# Reading a minibinder interface against a DUF5615 protein

The target is a bacterial DUF5615 domain-containing protein, and the sequence shown may be a single domain of it.

Target sequence: MKFLLDAQLPKKLSLFLNYKGHDSIHTLDLPNKNKSKDSELNSLSIKEQRVLVSKDMDFVESILVSSKPYKLLYINTGNINNSQLEELFVNNLENIIVFFKDNRFVELTSENIILHG

Starting binder, 94 residues: DDDDVDDEDDDEDVQRIIRTIARKFLNVNLIVLGKGKKRAIRRHFRILKVVIRRAARKALAGLDYLSDEKKERYGRYIARRLKKIVLPVLRKRQ

The two are predicted to dock like this:
């Protein structure tokens, strides 16, 4: 599966996805790095069919109202450290991949996974 | 204090915006897997309220005949209407 990680997420998650055989890029590896616009990320997600992974509610609005990005994994875990986020992501990744077969918008919280269709 | 409620109700662009956005939000699914289903539903509805407000404001941005003050007032009106239309339907589905 192809992923695009927002700049606010740890680069370690992108490396982990690549280690597991996925095609993941992180926004900090793009030419504009952390200055990449939301519209640029949405366009890249659509063009390359990458699931955008983000904590930013702006992408929740965009997917509901404008049907962008291609697919969204919304990270809504509250105030947890990077190690806790990495563990949560690792433990749920296989299920999340399965859920993206029938959903374009999936949300991960500290307690649950929410399928938005 | 101006009584502009009738202006909002009678504006064809306002009513079209309400219908268009309502259709998009009524297509949202909510299937919670795991613990804390009630808490997740409440959190999801709080997120929807914020997103509805943002969508209403953005939809008005292109109506150049409205002053900035009217855009703010109409945006609050549209958001109230959308919440009353969308949230009860989605709650009933739970």
């Amino acid at each position: 599966m192809k992923f695009l990680l927002d700049a606010q997420l740890p680069k370690k998650l992108s490396l982990f996805l690549n280690y597991k055989g996925h095609d993941s890029i992180h926004t900090l590896d793009l030419p504009n790095k952390n200055k990449s616009k939301d519209s640029e990320l949405n366009s890249l997600s659509i063009k390359e069919q990458r699931v955008l992974v983000s904590k930013d509610m702006d992408f929740v609005e965009s997917i509901l109202v404008s049907s962008k990005p291609y697919k969204l994994l919304y990270i809504n875990t509250g105030n947890i450290n990077n190690s806790q986020l990495e563990e949560l992501f690792v433990n749920n990744l296989e299920n999340i991949i399965v859920f993206f077969k029938d959903n374009r918008f999936v949300e991960l919280t500290s307690e649950n996974i929410i399928l938005h269709g | 204090d101006d009584d502009d409620v009738d202006d909002e109700d009678d504006d064809e662009d306002v009513q079209r915006i309400i219908r268009t956005i309502a259709r998009k939000f009524l297509n949202v699914n909510l299937i919670v897997l795991g613990k804390g289903k009630k808490r997740a539903i409440r959190r999801h509805f709080r997120i929807l309220k914020v997103v509805i407000r943002r969508a209403a404001r953005k939809a008005l941005a292109g109506l150049d005949y409205l002053s900035d003050e009217k855009k703010e007032r109409y945006g609050r009106y549209i958001a109230r209407r959308l919440k009353k239309i969308v949230l009860p339907v989605l709650r009933k589905r739970q």

The site includes a helical face, running from target M57 to V65, and a strand, from target N112 to H116. The binder lays its second and third helices against the helical face and pairs its own strand with the target's.

All structures and outcomes here are computed predictions, untested by experiment. Each mutant is made from, and compared with, the incumbent, meaning the best design so far.

## The helical face and the paired strands

Had the binder carried F to Y at position 25, in its second helix, would it hold the target more firmly?

Result: No, it is predicted to hold far less firmly. Binder F25 rests against target L64 and V65, whereas the mutant cannot be placed reliably. The added hydroxyl may be unwelcome on this nonpolar patch.

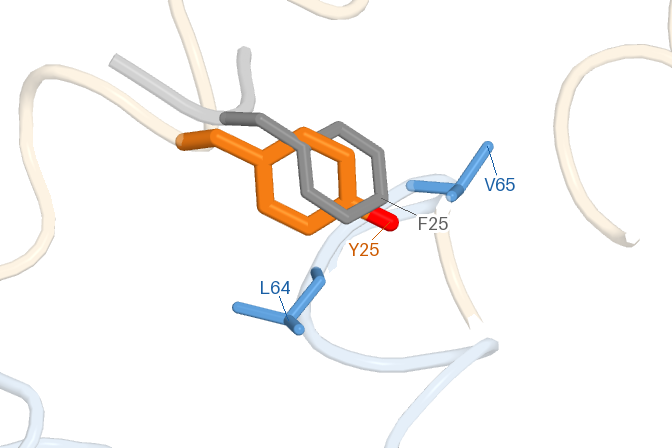
F to Y at position 25 beside target L64 and V65, with the old side chain gray, the new one orange and target residues blue. Only one of the repeated predictions is pictured each time, with dashes for its possible hydrogen bonds; the text follows the consensus of the predictions, so the two can differ.

Would you expect L to I at position 30, in the binder's strand, to destabilise the complex?

Result: No, the complex is predicted to be stabilised, and this mutant becomes the incumbent. Isoleucine keeps the contact with target I114 and adds H116, although binder N29 and H44 lose their contacts with that histidine. Its branching near the backbone, which generally suits strands, may also help.

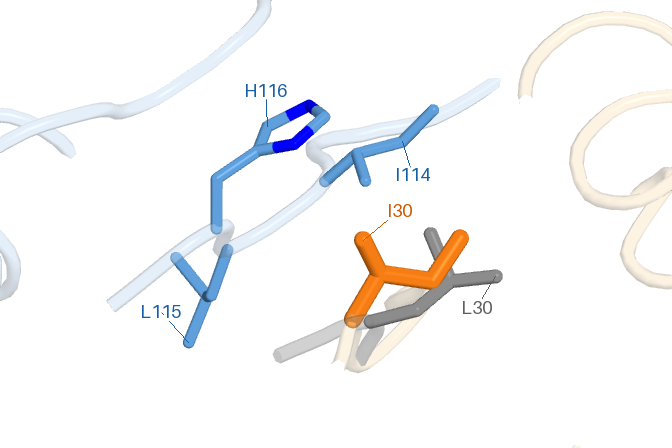
L to I at position 30, with target I114, L115 and H116.

## Around the binder's strand and loop

Assume K to M at position 35, in the loop after the strand. Is binding predicted to drop?

Result: Yes, it is predicted to drop sharply. The backbone still hydrogen-bonds to target N112 and now also to E111, while binder K58 loses its packing against target E61. These changes hardly explain the drop, but losing a positive charge near target E111 might.

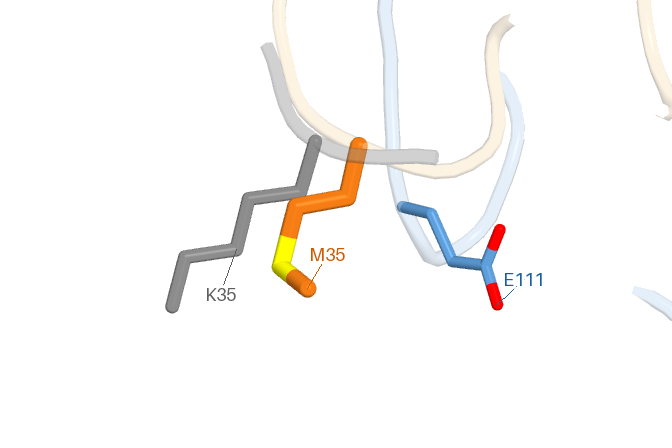
K to M at position 35, with target E111.

Had the third helix carried A to M at position 40, would the binder grip more tightly?

Result: No, the modelled grip is far weaker. Alanine only grazes target N112 and I114, and with methionine no dependable arrangement emerges. There may be too little room for a long side chain.

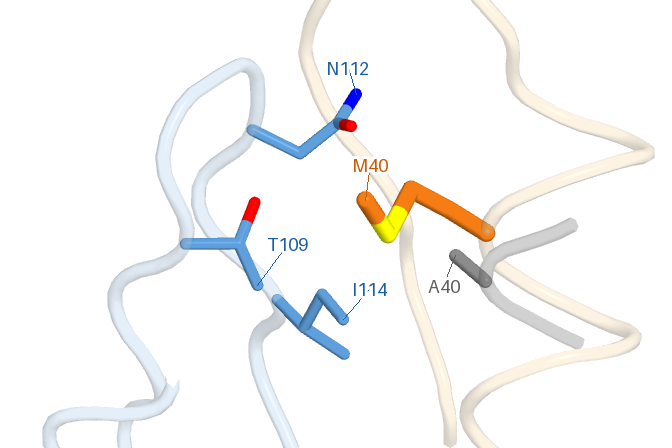
A to M at position 40, with target T109, N112 and I114.

Would you expect R to A at position 43, a helical turn further on, to destabilise the complex?

Result: Yes, a large destabilisation is predicted. Arginine only brushes target N76 and T109, and alanine makes no lasting contact. Such faint contacts do not account for the size of the loss.

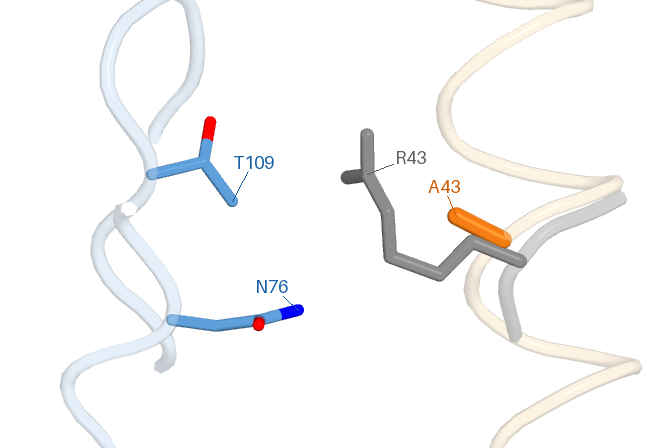
R to A at position 43, with target N76 and T109.

Assume L to E at position 33, in the strand. Is binding predicted to fall?

Result: No, it is predicted to stay about level, and the incumbent stands. Glutamate preserves the packing against target F99 and L115 and the backbone hydrogen bond to I113, which it now also leans on. Its carbon stem probably substitutes for part of leucine.

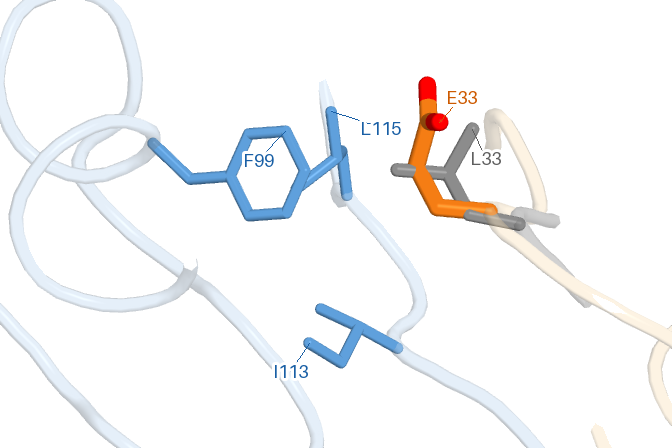
L to E at position 33, with target F99, I113 and L115.

## The third helix on the helical face

Had the third helix carried A to H at position 55, would the binder hold more firmly?

Result: No, it is predicted to hold less firmly. Alanine touches target V65, and histidine keeps that contact while packing against and hydrogen-bonding to E61. The extra contacts may not repay the cost of fitting in a larger, polar ring.

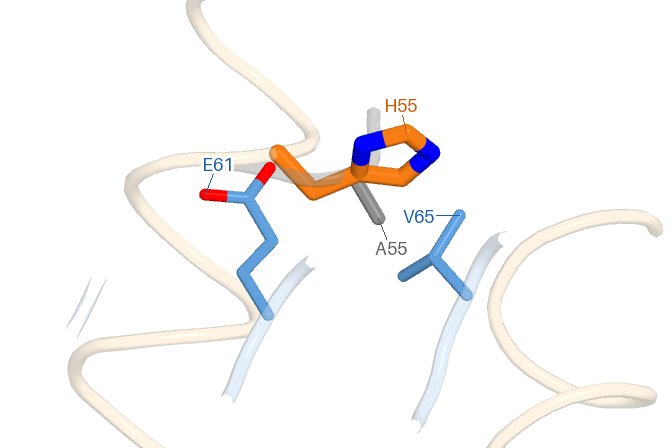
A to H at position 55, with target E61 and V65.

Would you expect I to M at position 47, in the same helix, to destabilise the complex?

Result: No, the computed complex is more stable, and the mutation is carried forward. Isoleucine meets target M57, while methionine also reaches V60. A longer, flexible nonpolar chain seems to fit this surface better. Binder K35 also gains a backbone hydrogen bond to target E111.

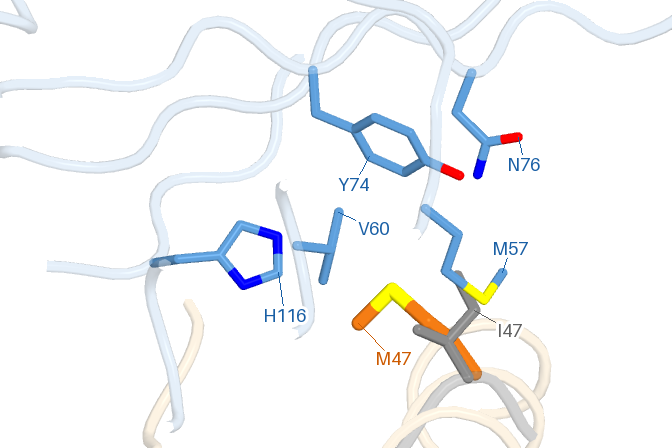
I to M at position 47, with target M57, V60, Y74, N76 and H116.

Assume M to V at position 47 follows. Is binding predicted to drop?

Result: Yes, it is predicted to drop, so methionine stays. Valine retains target M57 but loses V60, and the bond from binder K35 to target E111 goes too. This supports the idea that reach matters here.

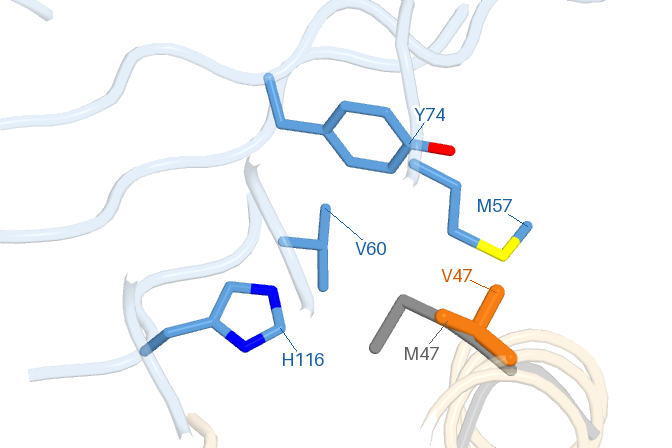
M to V at position 47, with target M57, V60, Y74 and H116.

## Across both halves of the site

Had the strand carried V to L at position 32, would the binder hold more firmly?

Result: No, the predicted hold is far weaker. Valine sits against target N112, but leucine finds no consistent partner. Despite new contacts elsewhere, binder F25, I30 and L33 lose target V65, H116 and L115 respectively, suggesting that leucine shifts how the binder sits.

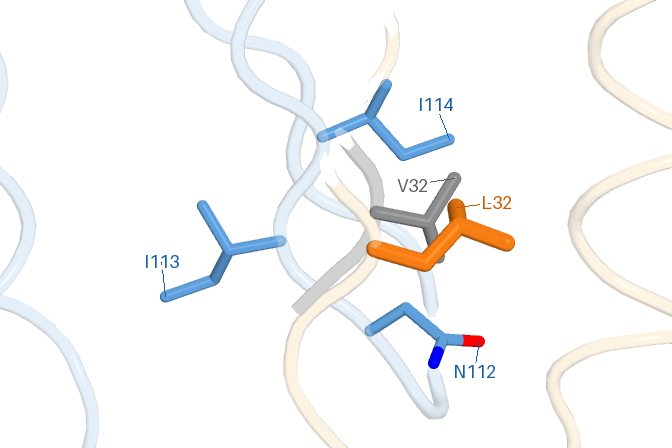
V to L at position 32, with target N112, I113 and I114.

Would you expect V to S at position 51 with R to A at position 54, both in the third helix, to destabilise the complex?

Result: Yes, it is predicted to be greatly destabilised. Binder V51 packs against target M57 and E61, while binder R54 touches M57 and forms a salt bridge with target D58. Serine instead meets target L64, and alanine scarcely reaches V65. Lost packing around M57 is a plausible cause, though neither mutation can be blamed alone.

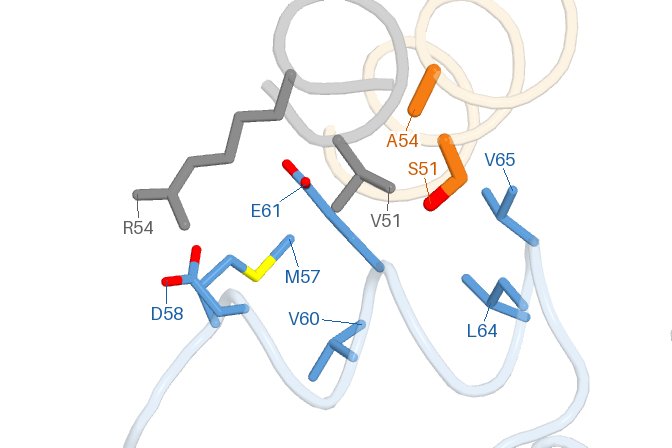
V to S at position 51 and R to A at position 54, with target M57, D58, V60, E61, L64 and V65.

Assume K to R at position 35, back in the loop. Is binding predicted to weaken?

Result: No, it is predicted to stay roughly level, and lysine remains. Arginine keeps the backbone bond to target N112 but not the one to E111. Set beside the methionine mutant, this suggests that positive charge matters more than that bond to E111.

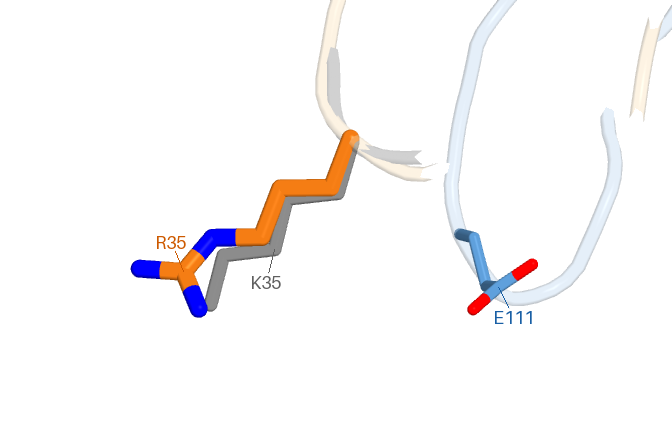
K to R at position 35, with target E111.

Had the third helix carried R to K at position 43 and K to Y at position 58, would the binder grip more tightly?

Result: No, the modelled grip is weaker. Binder K43 gains a salt bridge to target E111, where arginine has no steady partner. Binder Y58 trades lysine's salt bridge to target E61 for packing against E61, S62 and V65, and binder M47 loses target M57. The losses may outweigh the gains, but the mutations' effects cannot be separated.

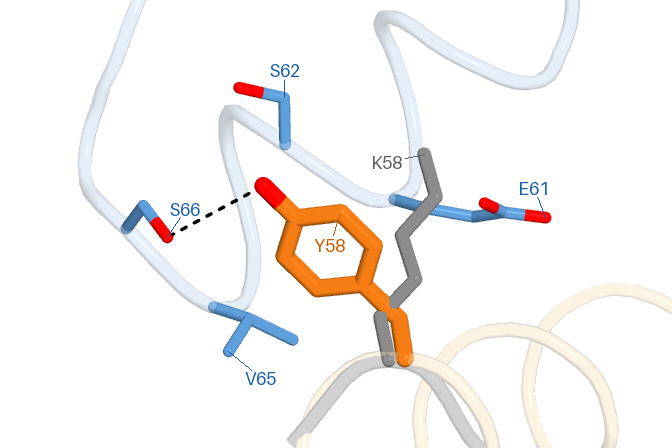
K to Y at position 58, with target E61, S62, V65 and S66 and the old binder overlaid on the new pose.

Would you expect I to T at position 31, in the strand, to destabilise the complex?

Result: No, it is predicted to be stabilised, giving a new incumbent. Both residues make the same backbone hydrogen bond to target L115, so any benefit may be indirect. Binder V28 and V51 gain packing against target L64 and V60 respectively, and binder N29 gains a backbone bond to target G117. Threonine keeps a branched, strand-friendly shape while being more polar.

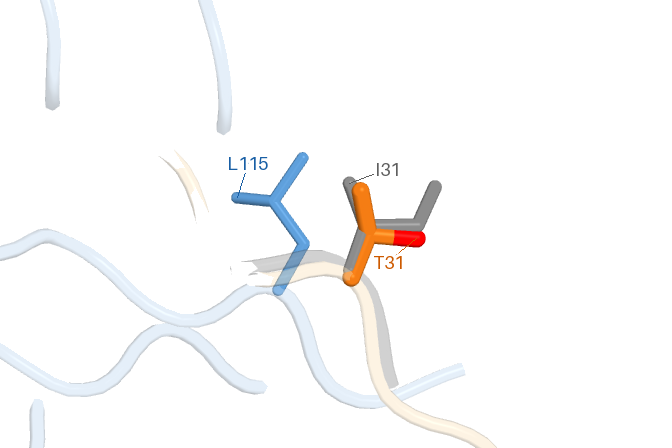
I to T at position 31, with target L115.

Assume V to K at position 51, in the third helix. Is binding predicted to drop?

Result: Yes, a steep drop is predicted. Valine packs against target V60 and E61, and lysine keeps only V60. Nearby, binder M47 loses target V60 and binder V50 loses target M57. A long, charged side chain probably disrupts this nonpolar cluster.

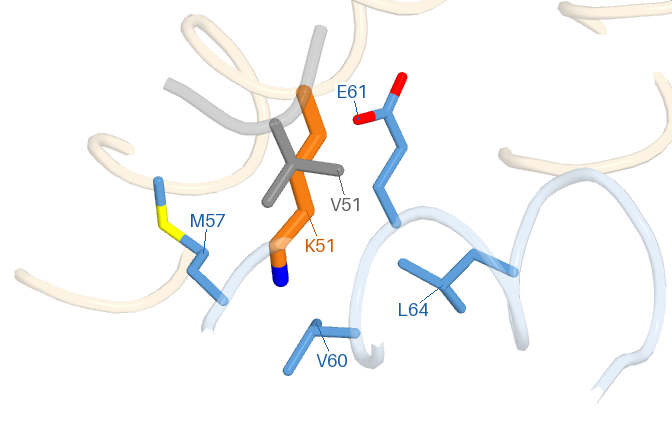
V to K at position 51, with target M57, V60, E61 and L64.

Had the strand carried L to Q at position 33, would the binder hold more firmly?

Result: No, it is predicted to hold about as firmly, so leucine is kept. Like glutamate, glutamine preserves the contacts with target F99 and L115 and the backbone bond to I113, and adds packing against I113. Backbone pairing and a carbon stem seem sufficient here.

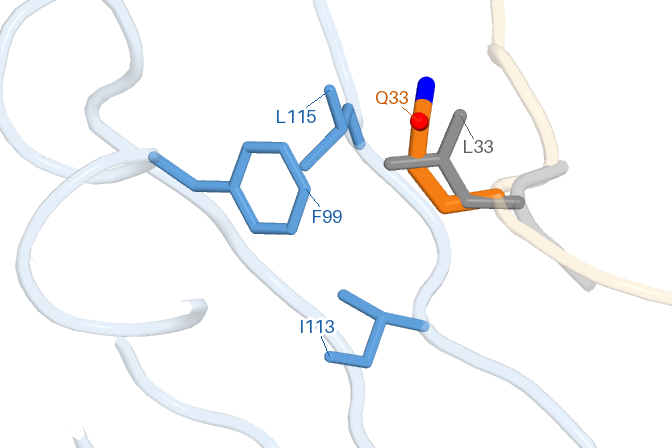
L to Q at position 33, with target F99, I113 and L115.

## The binder's second and third helices

Would you expect F to R at position 25 to destabilise the complex?

Result: Yes, the computed complex is far less stable. Phenylalanine lies against target V65, whereas arginine only skims L64, and binder V28 and V51 lose target L64 and V60 respectively. Together with the tyrosine mutant, this points to a preference for a wholly nonpolar side chain.

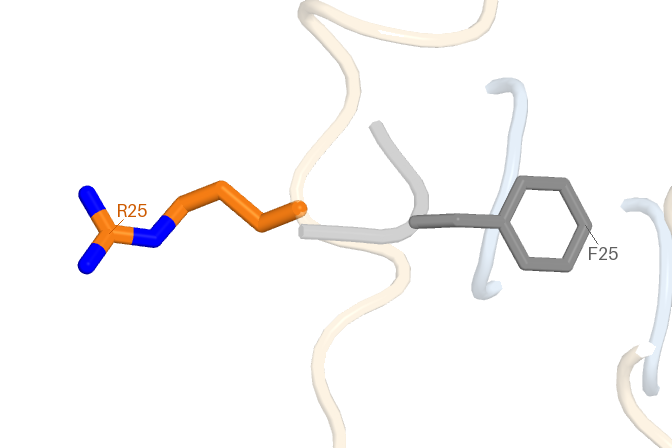
F to R at position 25, with the old binder overlaid on the new pose and no target residue near enough to draw.

Assume R to N at position 43 together with R to M at position 54. Is binding predicted to drop?

Result: No, it is predicted to rise, and both mutations enter the incumbent. Binder M54 gives up arginine's salt bridge to target D58 but packs across M57, D58 and E61. Binder N43 has no lasting contact, where arginine grazes target N76, T109 and E111. Broader packing at position 54 could explain the gain, but neither mutation is tested alone.

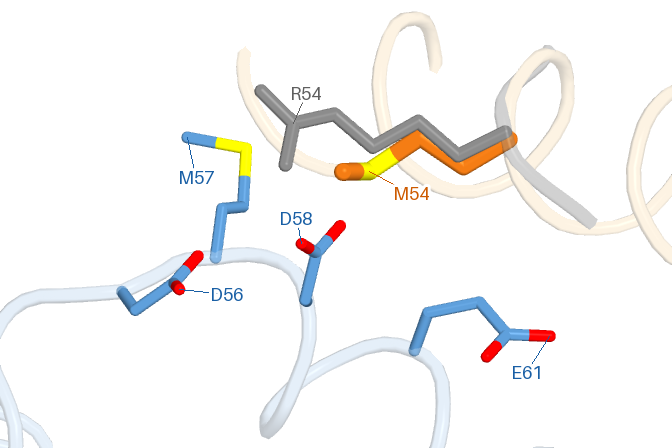
R to M at position 54, with target D56, M57, D58 and E61.

Had the binder carried V to I at position 51, would it hold more firmly?

Result: No, the predicted hold is about the same, and valine stays. Both residues contact target M57, V60 and E61, although binder M47 loses its contact with target Y74 in the mutant. The cluster appears to accept a slightly larger nonpolar residue without profiting from it.

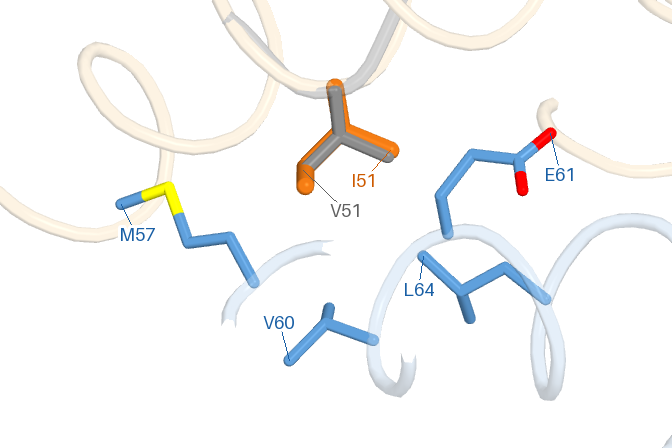
V to I at position 51, with target M57, V60, E61 and L64.

## The whole interface

The best design carries L to I at position 30, I to T at position 31, R to N at position 43, I to M at position 47 and R to M at position 54. It is predicted to bind far better than the starting binder, and its interface is modelled with confidence.

Final binder: DDDDVDDEDDDEDVQRIIRTIARKFLNVNITVLGKGKKRAIRNHFRMLKVVIRMAARKALAGLDYLSDEKKERYGRYIARRLKKIVLPVLRKRQ

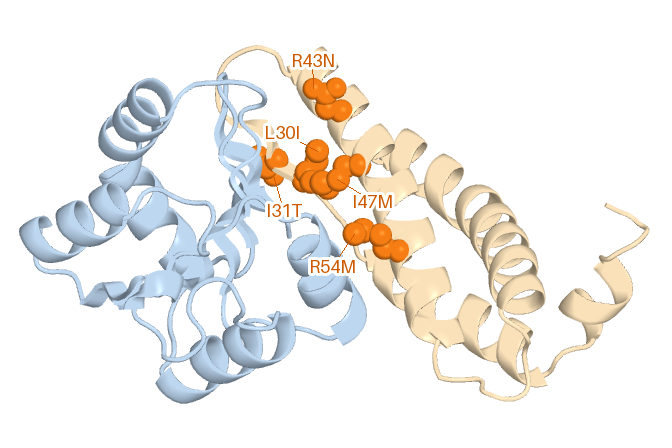
The final complex, with the target pale blue, the binder pale orange and side chains that differ from the start as orange spheres.

On the target's helical face, the predictions favor well-fitted nonpolar side chains. These are binder F25 against target V65, a far-reaching M47 against target M57, V60 and Y74, and valine or isoleucine at binder position 51. Methionine at 54 is favored in combination with asparagine at 43. Alanine is preferred to histidine at 55, and binder K58 retains its salt bridge to target E61.

Along the target's strand, the predictions favor backbone pairing with I113 and L115, supported by isoleucine, threonine and valine at binder positions 30, 31 and 32. Position 33 accepts leucine, glutamate or glutamine, while position 35 appears to need a positive charge.

In the binder, the predictions argue against polar or charged groups at 25 and 51, extra bulk at 32, 40 and 55, methionine at 35, alanine at 43 and a short side chain at 47.